# Side-chain swaps in a minibinder against a plasmid stabilization protein

The target is a plasmid stabilization system protein from Planctomycetota, or possibly one domain of it. The site combines a strand surface with neighbouring loops and part of a helix, and the 63-residue binder lays two helices against it. Every structure and binding effect here, however plausible, is computed rather than measured.

Target sequence: MKYTVVWSPTAEAKLAELWLESNDRADLTVAADRIDELLRRDAANVGESRSTVSRILIEPPLAILFDTSSDDRLATVWAVWRWTQEPH

Starting binder: SYKRRQYQSFYNQLSADLASYQAQLAKVDPDSPEGKKLKAEIKLTKEAMEVTAELMEEIDANQ

A model of the two together, with the target as the first chain:
Amino acid sequence: MKYTVVWSPTAEAKLAELWLESNDRADLTVAADRIDELLRRDAANVGESRSTVSRILIEPPLAILFDTSSDDRLATVWAVWRWTQEPH
Amino acid sequence: SYKRRQYQSFYNQLSADLASYQAQLAKVDPDSPEGKKLKAEIKLTKEAMEVTAELMEEIDANQ
Repeated sequence: MKYTVVWSPTAEAKLAELWLESNDRADLTVAADRIDELLRRDAANVGESRSTVSRILIEPPLAILFDTSSDDRLATVWAVWRWTQEPH
Repeated sequence: SYKRRQYQSFYNQLSADLASYQAQLAKVDPDSPEGKKLKAEIKLTKEAMEVTAELMEEIDANQ
């Protein structure tokens, strides 16, 4: 089941800012590509939510807020943050 | 659980980001391009905090 993945203009701008300012640009690129692939493949089963609207997906060093429309086969990334996993 | 710790960490980071965005917004014209951008960031940060808090509550309820 394939989804169309779009990033809002705000999310795209934030990812570019994170990338430009990062010491780990390759890791950010890999994470962004993996987010796109996971959402494209099966967005309805990716990420976690108790809300019917918005979901969180953590793919270190990134985390996103996104939603899906199964009728439109559309996943929209509304926001992205840099997130570093803490062991505790 | 490990997921609970991930969500708590993310929530704490978002809370710090929110405070930073709110402080930045206080220093600019809220109707400027910078002000509108900060308002959008604040809205999204708050939404992510709400979803993350709900996920932590569900984990706690299932323990």

The target's strands present Ile56, Ile58, Ala63, Leu65, Trp78 and Trp81. One flanking loop carries Glu48 and Arg50, another carries Trp83, and the helix contributes Thr10 and Lys14.

Each round applies swaps to the parent sequence, meaning the best binder so far, and is judged against it. Swaps always refer to the binder, and residues of the target are identified as such.

## Round 1: Leu14His + Glu54Asp

Leu14, in the first helix, packs against target Trp81, while Glu54, in the second, grazes target Arg50 and Ser51. The modelled interaction gets much weaker. His14 still meets Trp81, but Asp54 has no steady partner, and binder Tyr21 loses its hydrogen bond to target Lys14. A more polar neighbour may suit the tryptophan poorly, though either swap could be responsible.

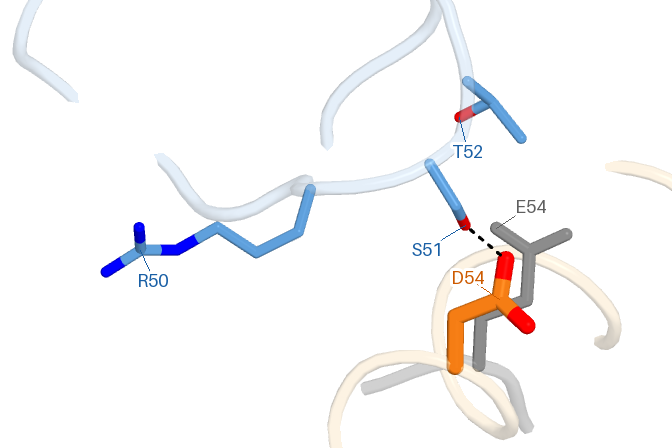
Glu54Asp beside target Arg50, Ser51 and Thr52, with the old side chain gray, the new one orange and target residues blue. Throughout, dashed lines are the polar contacts of just the one model drawn; the text counts only contacts that most of the models share.

## Round 2: Ser9Asp + Tyr21His + Val51Ala

Ser9 rests on target Trp83, Tyr21 hydrogen-bonds to target Lys14, and Val51 packs on target Ile56. Predicted binding is about the same, and the parent sequence stays. All three positions loosen or lose their contacts, which suggests that these are not essential in this parent.

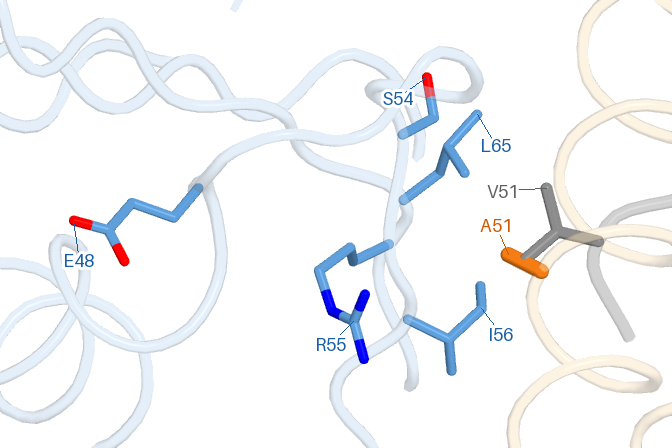
Val51Ala with target Ser54, Ile56 and Leu65.

## Round 3: Arg5His + Gln6Met + Gln13Val

Arg5 lies against target His88. Both glutamines pack on target Trp83, and Gln13 also hydrogen-bonds to the backbone of target Arg82. The swaps are predicted to weaken binding greatly. Met6 packs on target Ile58 and Trp83, but His5 loses contact and Val13 only brushes Arg82. Valine cannot make the side-chain hydrogen bond and favors helices less, which may contribute.

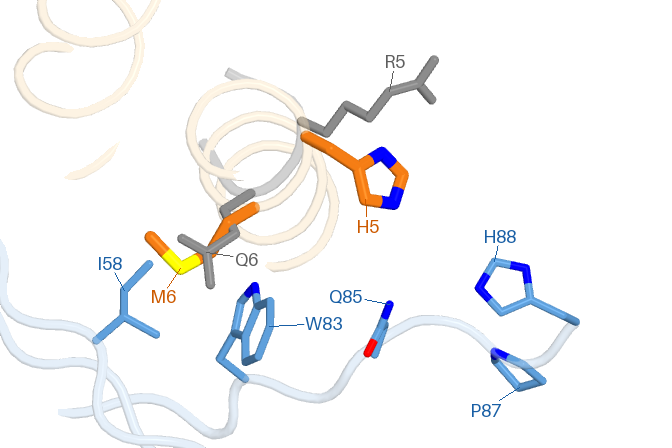
Gln6Met and Arg5His near target Ile58, Trp83 and His88.

## Round 4: Tyr7Asp + Leu44Ile

Tyr7 hydrogen-bonds to target Glu48 and packs on target Ile58, while Leu44 covers target Trp78 and Ala79. The modelled interaction holds roughly level, and neither swap is kept. The binder docks differently, however: Asp7 has no steady contact, and Ile44 now sits on target Ile56, Ile58 and Trp81. This tie therefore says little about whether the original pose needs Tyr7.

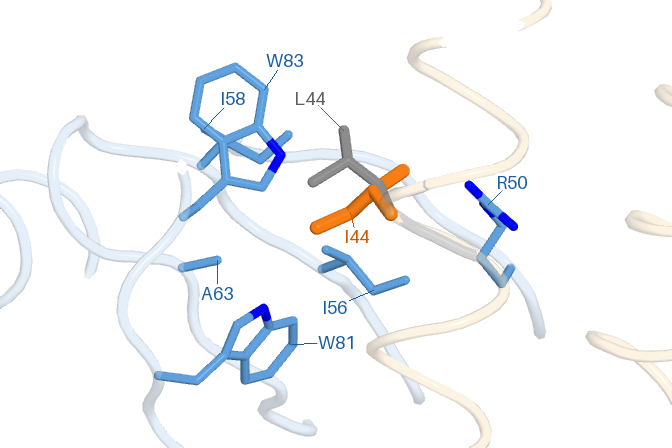
Leu44Ile near target Ile56, Ile58 and Trp81, with the two binders superimposed.

## Round 5: Tyr2Asp + Phe10Met + Glu54Ser

Phe10 nestles among target Ile56, Ala63, Trp81 and Trp83. Tyr2 skims target Gln85, and Glu54 skims target Arg50 and Ser51. This combination is predicted to weaken binding. Asp2 loses contact and Ser54 stays marginal, while Met10 occupies much the same pocket, trading Ala63 for target Ile58. A flexible chain may fit between tryptophans less well than a flat ring.

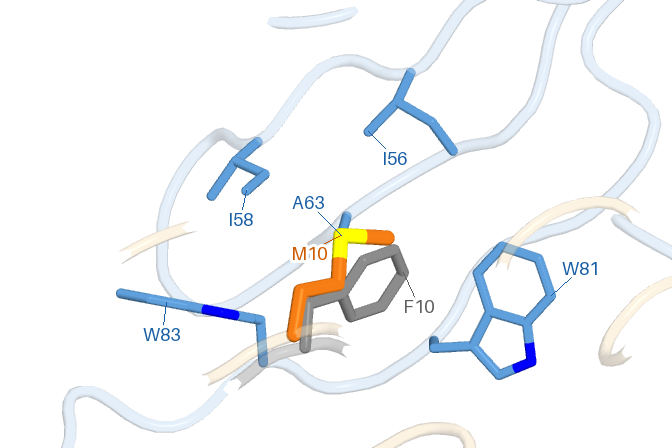
Phe10Met among target Ile56, Ile58, Ala63, Trp81 and Trp83.

## Round 6: Gln6Phe + Gln13Trp + Val51Ser

Gln6 and Gln13 lie on target Trp83, with Gln13 also bonded to the target backbone, and Val51 touches target Ile56. Predicted binding weakens sharply, and no reliable docking emerges. With no contacts to inspect, we can only suspect that the large rings crowd the Trp83 loop or that serine is too polar for Ile56.

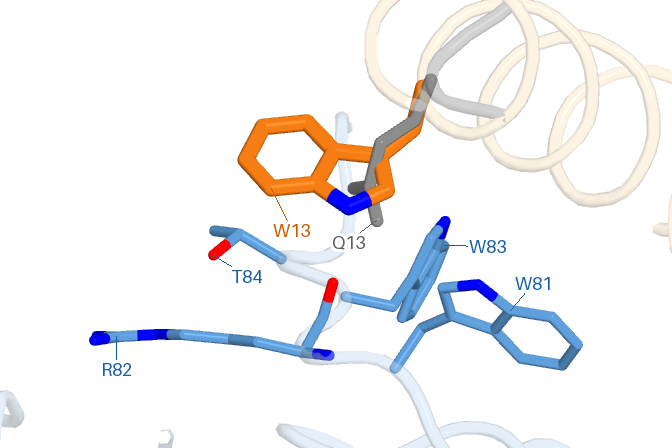
Gln13Trp laid onto the parent's pose, beside target Trp81, Arg82, Trp83 and Thr84.

## Round 7: Phe10Asp + Glu58Leu

Phe10 fills the hydrophobic pocket, and Glu58 forms a salt bridge with target Arg50. The modelled interaction gets far weaker, with no trustworthy pose. Burying a carboxylate among nonpolar side chains is usually costly, making Asp10 the likelier culprit, although leucine also forfeits the salt bridge.

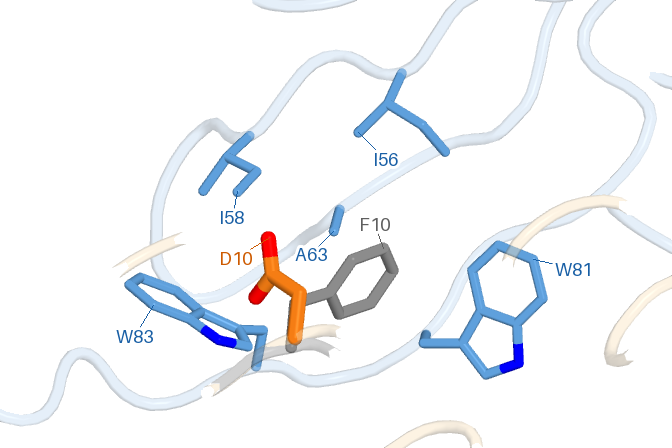
Phe10Asp laid onto the parent's pose, among target Ile56, Ala63, Trp81 and Trp83.

## Round 8: Phe10Met + Asp17Arg

Phe10 sits against target Trp81 and Trp83, while Asp17 only just reaches Trp81. Together the swaps are predicted to weaken binding. Met10 packs as in round 5. Arg17 leans on Trp81 but brings positive charge close to target Lys14, which loses its hydrogen bond with binder Tyr21. Repulsion and the missing ring are both plausible causes.

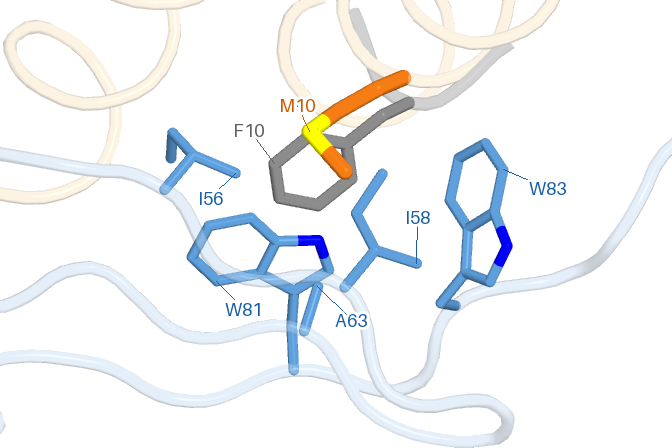
Phe10Met with target Ile56, Ile58, Trp81 and Trp83.

## Round 9: Arg5Tyr + Glu47Phe + Val51Ala

Arg5 touches target His88, Glu47 hydrogen-bonds to target Ser54 and packs on target Leu65, and Val51 meets target Ile56. The modelled interaction gets weaker. Tyr5 bonds to the backbone of target Glu86, and Ala51 still touches Ile56. Phe47 packs on Ser54 and Leu65 without the hydrogen bond, but that bond also vanished in round 2 without evident cost, so its loss is an incomplete explanation.

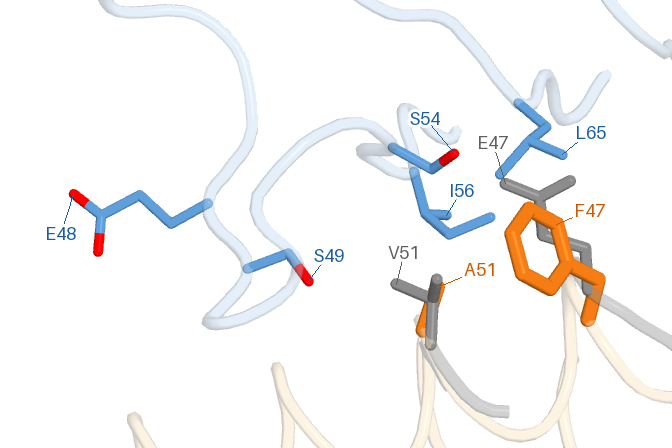
Val51Ala and Glu47Phe facing target Ser54, Ile56 and Leu65.

## Round 10: Tyr7Leu + Thr45Ile

Tyr7 spans target Glu48 and Ile58, and Thr45 lightly touches target Trp81. Binding is predicted to weaken greatly, and the binder finds no dependable placement. Leucine cannot hydrogen-bond to Glu48. The original pose may rely on Tyr7, since neither replacement tried preserves it, but both came with another swap.

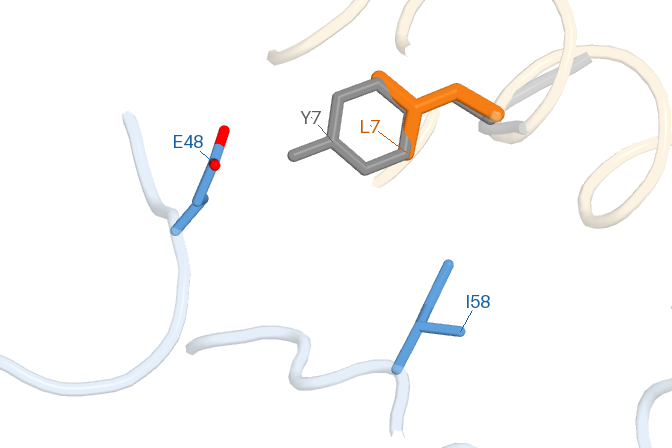
Tyr7Leu laid onto the parent's pose, next to target Glu48 and Ile58.

## Round 11: Ala48Glu + Glu54Phe

The binder's Ala48 packs against target Trp81, and Glu54 borders target Arg50 and Ser51. A much weaker modelled interaction follows. The binder adopts another pose, with its new Glu48 salt-bridged to target Arg50 and Phe54 on target Thr10. A long, charged side chain probably cannot fit where alanine met the tryptophan.

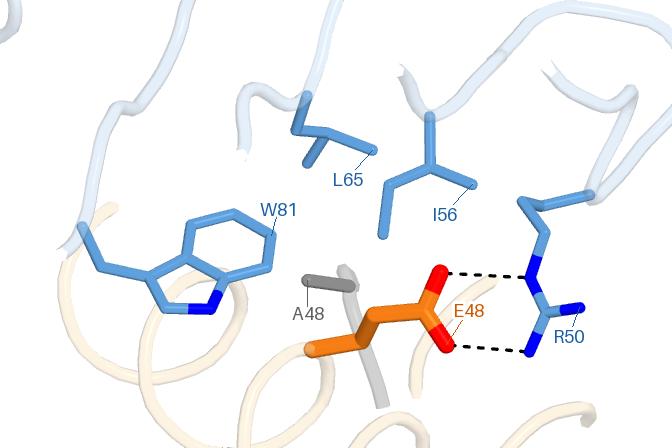
Ala48Glu with target Arg50, Ile56, Leu65 and Trp81.

## Round 12: Phe10Leu + Glu58Arg

Phe10 occupies the pocket, and Glu58 pairs with target Arg50. Predicted binding hardly changes, so the parent sequence is retained. Leu10 packs on target Ile56, Ile58, Ala63 and Trp83, while Arg58 finds a salt bridge with target Glu48. The loop offers both charges, which may explain why the reversal is tolerated, though the two swaps could also offset each other.

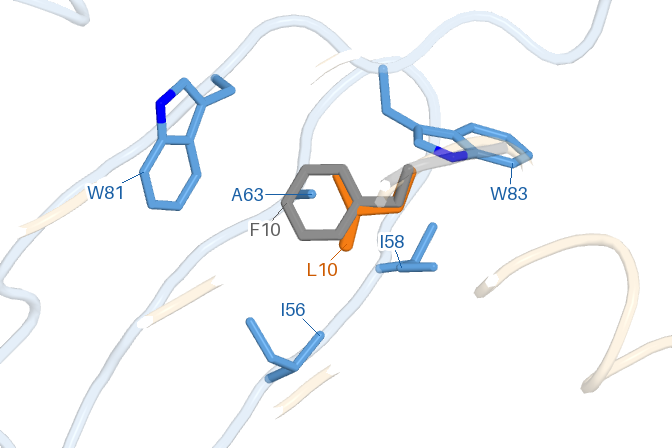
Phe10Leu among target Ile56, Ile58, Ala63, Trp81 and Trp83.

## Round 13: Glu47Asp + Val51Glu

Glu47 reaches target Ser54 and Leu65, and Val51 rests on target Ile56. The pair is predicted to weaken binding. The shorter Asp47 loses the hydrogen bond and scarcely reaches Leu65. Glu51 gains one to target Ser51, but placing its charge beside Ile56 may cost more than the bond returns.

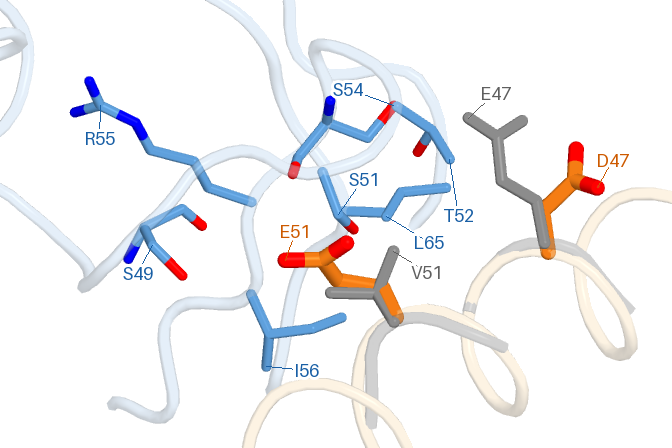
Val51Glu and Glu47Asp near target Ser51, Ser54, Ile56 and Leu65.

## Round 14: Leu44Ser + Thr52Leu

Leu44 packs on target Trp78 and Ala79, and Thr52 grazes target Ile56. The modelled interaction gets stronger, and this variant becomes the parent sequence. Ser44 makes only light contacts and Leu52 no steady ones, so the swapped residues' contacts do not explain the gain. Elsewhere, binder Val51 now packs on target Thr52, and binder Glu54 bonds to the backbone of target Ser51. Less bulk at position 44 may let the second helix settle against that loop.

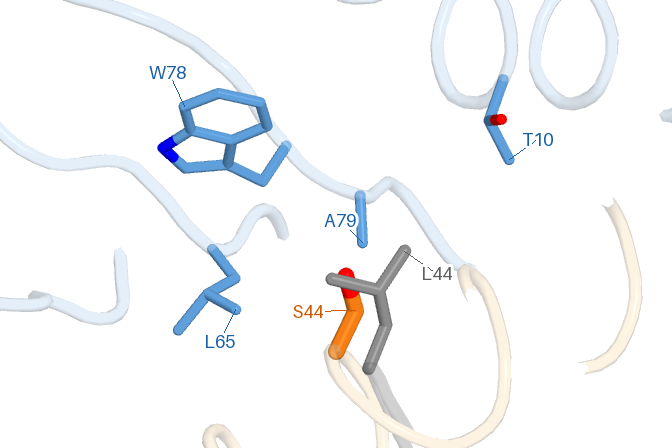
Leu44Ser with target Leu65, Trp78 and Ala79.

## Round 15: Leu14Ala + Glu41Asp + Glu50Lys

Leu14 lies on target Trp81, Glu41 brushes target Thr10, and Glu50 has no steady partner. These swaps are predicted to strengthen binding, and all are carried forward. In a shifted pose, Ala14 leaves Trp81, Asp41 hydrogen-bonds to Thr10, and Lys50 packs on target Thr52. Binder Tyr2 also gains hydrogen bonds to the backbone of target Thr84 and Gln85. The gain may come from this reseating as a whole.

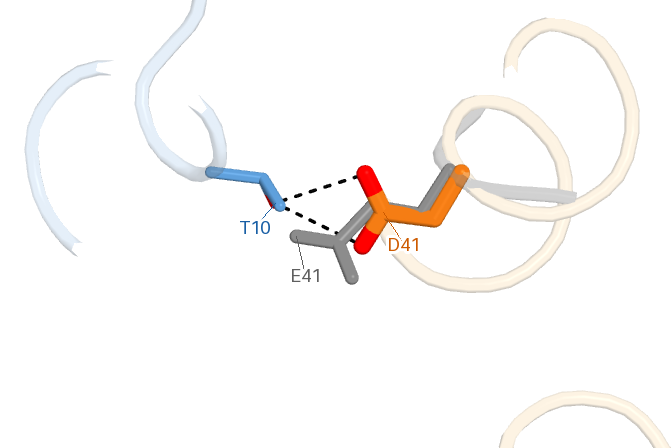
Glu41Asp beside target Thr10, with the two binders superimposed.

## Round 16: Ala40Thr + Glu58Asp

Ala40 makes no steady contact, and in this parent Glu58 only skirts target Arg50. The modelled interaction strengthens, so both swaps join the parent sequence. Thr40 packs on target Trp78, and Asp58 forms a salt bridge with Arg50. Threonine's extra bulk seems to close a gap, and the shorter acid may suit the shifted helix, but their contributions cannot be separated.

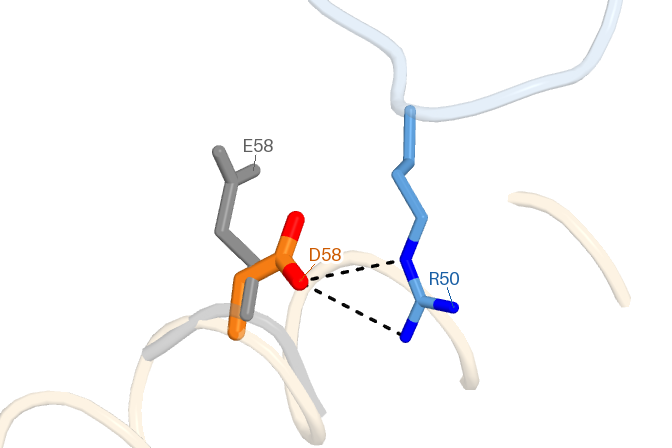
Glu58Asp next to target Arg50.

## Round 17: Phe10Leu + Ala48Gly

Phe10 now packs on target Ala63, Trp81, Arg82 and Trp83, and Ala48 on target Leu65 and Trp81. Predicted binding becomes far weaker. Leu10 keeps only Ala63 and Trp83, Gly48 hardly meets its neighbours, and the pose shifts, costing binder Tyr2 its backbone bonds to the target. Both swaps withdraw packing from Trp81, and glycine may also destabilize the helix.

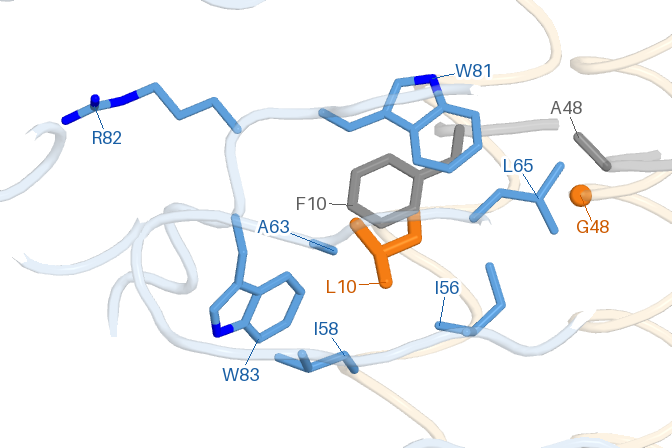
Phe10Leu and Ala48Gly around target Ala63, Leu65, Trp81 and Trp83.

## Round 18: Phe10Leu + Pro33Ala

Phe10 has the same partners as before, and Pro33, in the second helix, has no steady target contact. The swaps are predicted to weaken binding and are dropped. Ala33 also stays clear of the target, while Leu10 retains target Ala63, Trp81 and Trp83 but loses Arg82. Leucine probably fills the pocket less fully, a shortfall that the earlier parent or Arg58 may have masked in round 12.

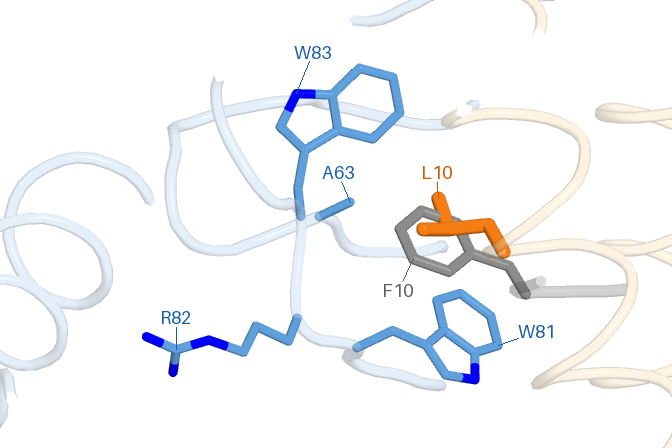
Phe10Leu with target Ala63, Trp81, Arg82 and Trp83.

## The resulting design

The best design comes from round 16 and carries Leu14Ala + Ala40Thr + Glu41Asp + Leu44Ser + Glu50Lys + Thr52Leu + Glu58Asp. It is predicted to bind far more strongly than the start, with a confidently modelled interface.

Final binder: SYKRRQYQSFYNQASADLASYQAQLAKVDPDSPEGKKLKTDIKSTKEAMKVLAELMEDIDANQ

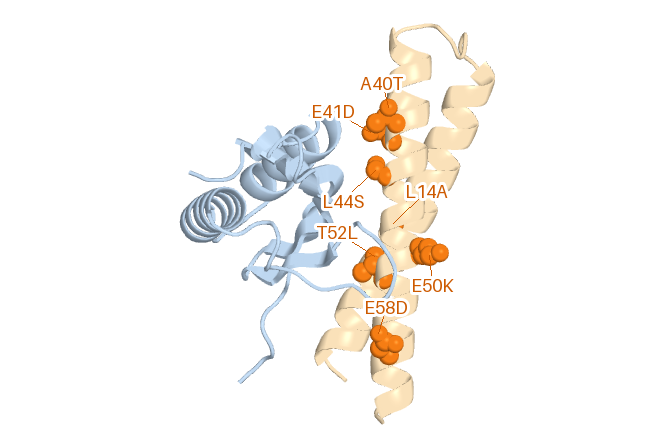
The whole final complex, with the target pale blue, the binder pale orange and side chains that differ from the start as orange spheres.

## What this target wants from a binder

The predictions favor a close-fitting hydrophobic centre. On the binder's first helix, Phe10 supplies a ring against target Trp81 and Trp83. Tyr7 and Lys3 engage target Glu48, while Tyr2 and Gln6 hydrogen-bond to the backbone just beyond Trp83.

On the second helix, they favor a small nonpolar Ala48 against target Leu65 and Trp81, with Val51 and Leu52 covering target Ile56 in the final model. Compact Thr40 and Ser44 face target Trp78. The rim is polar: binder Asp41 bonds to target Thr10, Glu47 to target Ser54 and Glu54 to target Ser51, while binder Glu57 and Asp58 pair with target Arg50.

The predictions discourage acids at binder positions 10, 48 and 51, glycine at 48, positive charge near target Lys14, and replacing Phe10, Tyr7 or Gln13 without care. Every swap was made in company, so these preferences remain inferences from combinations.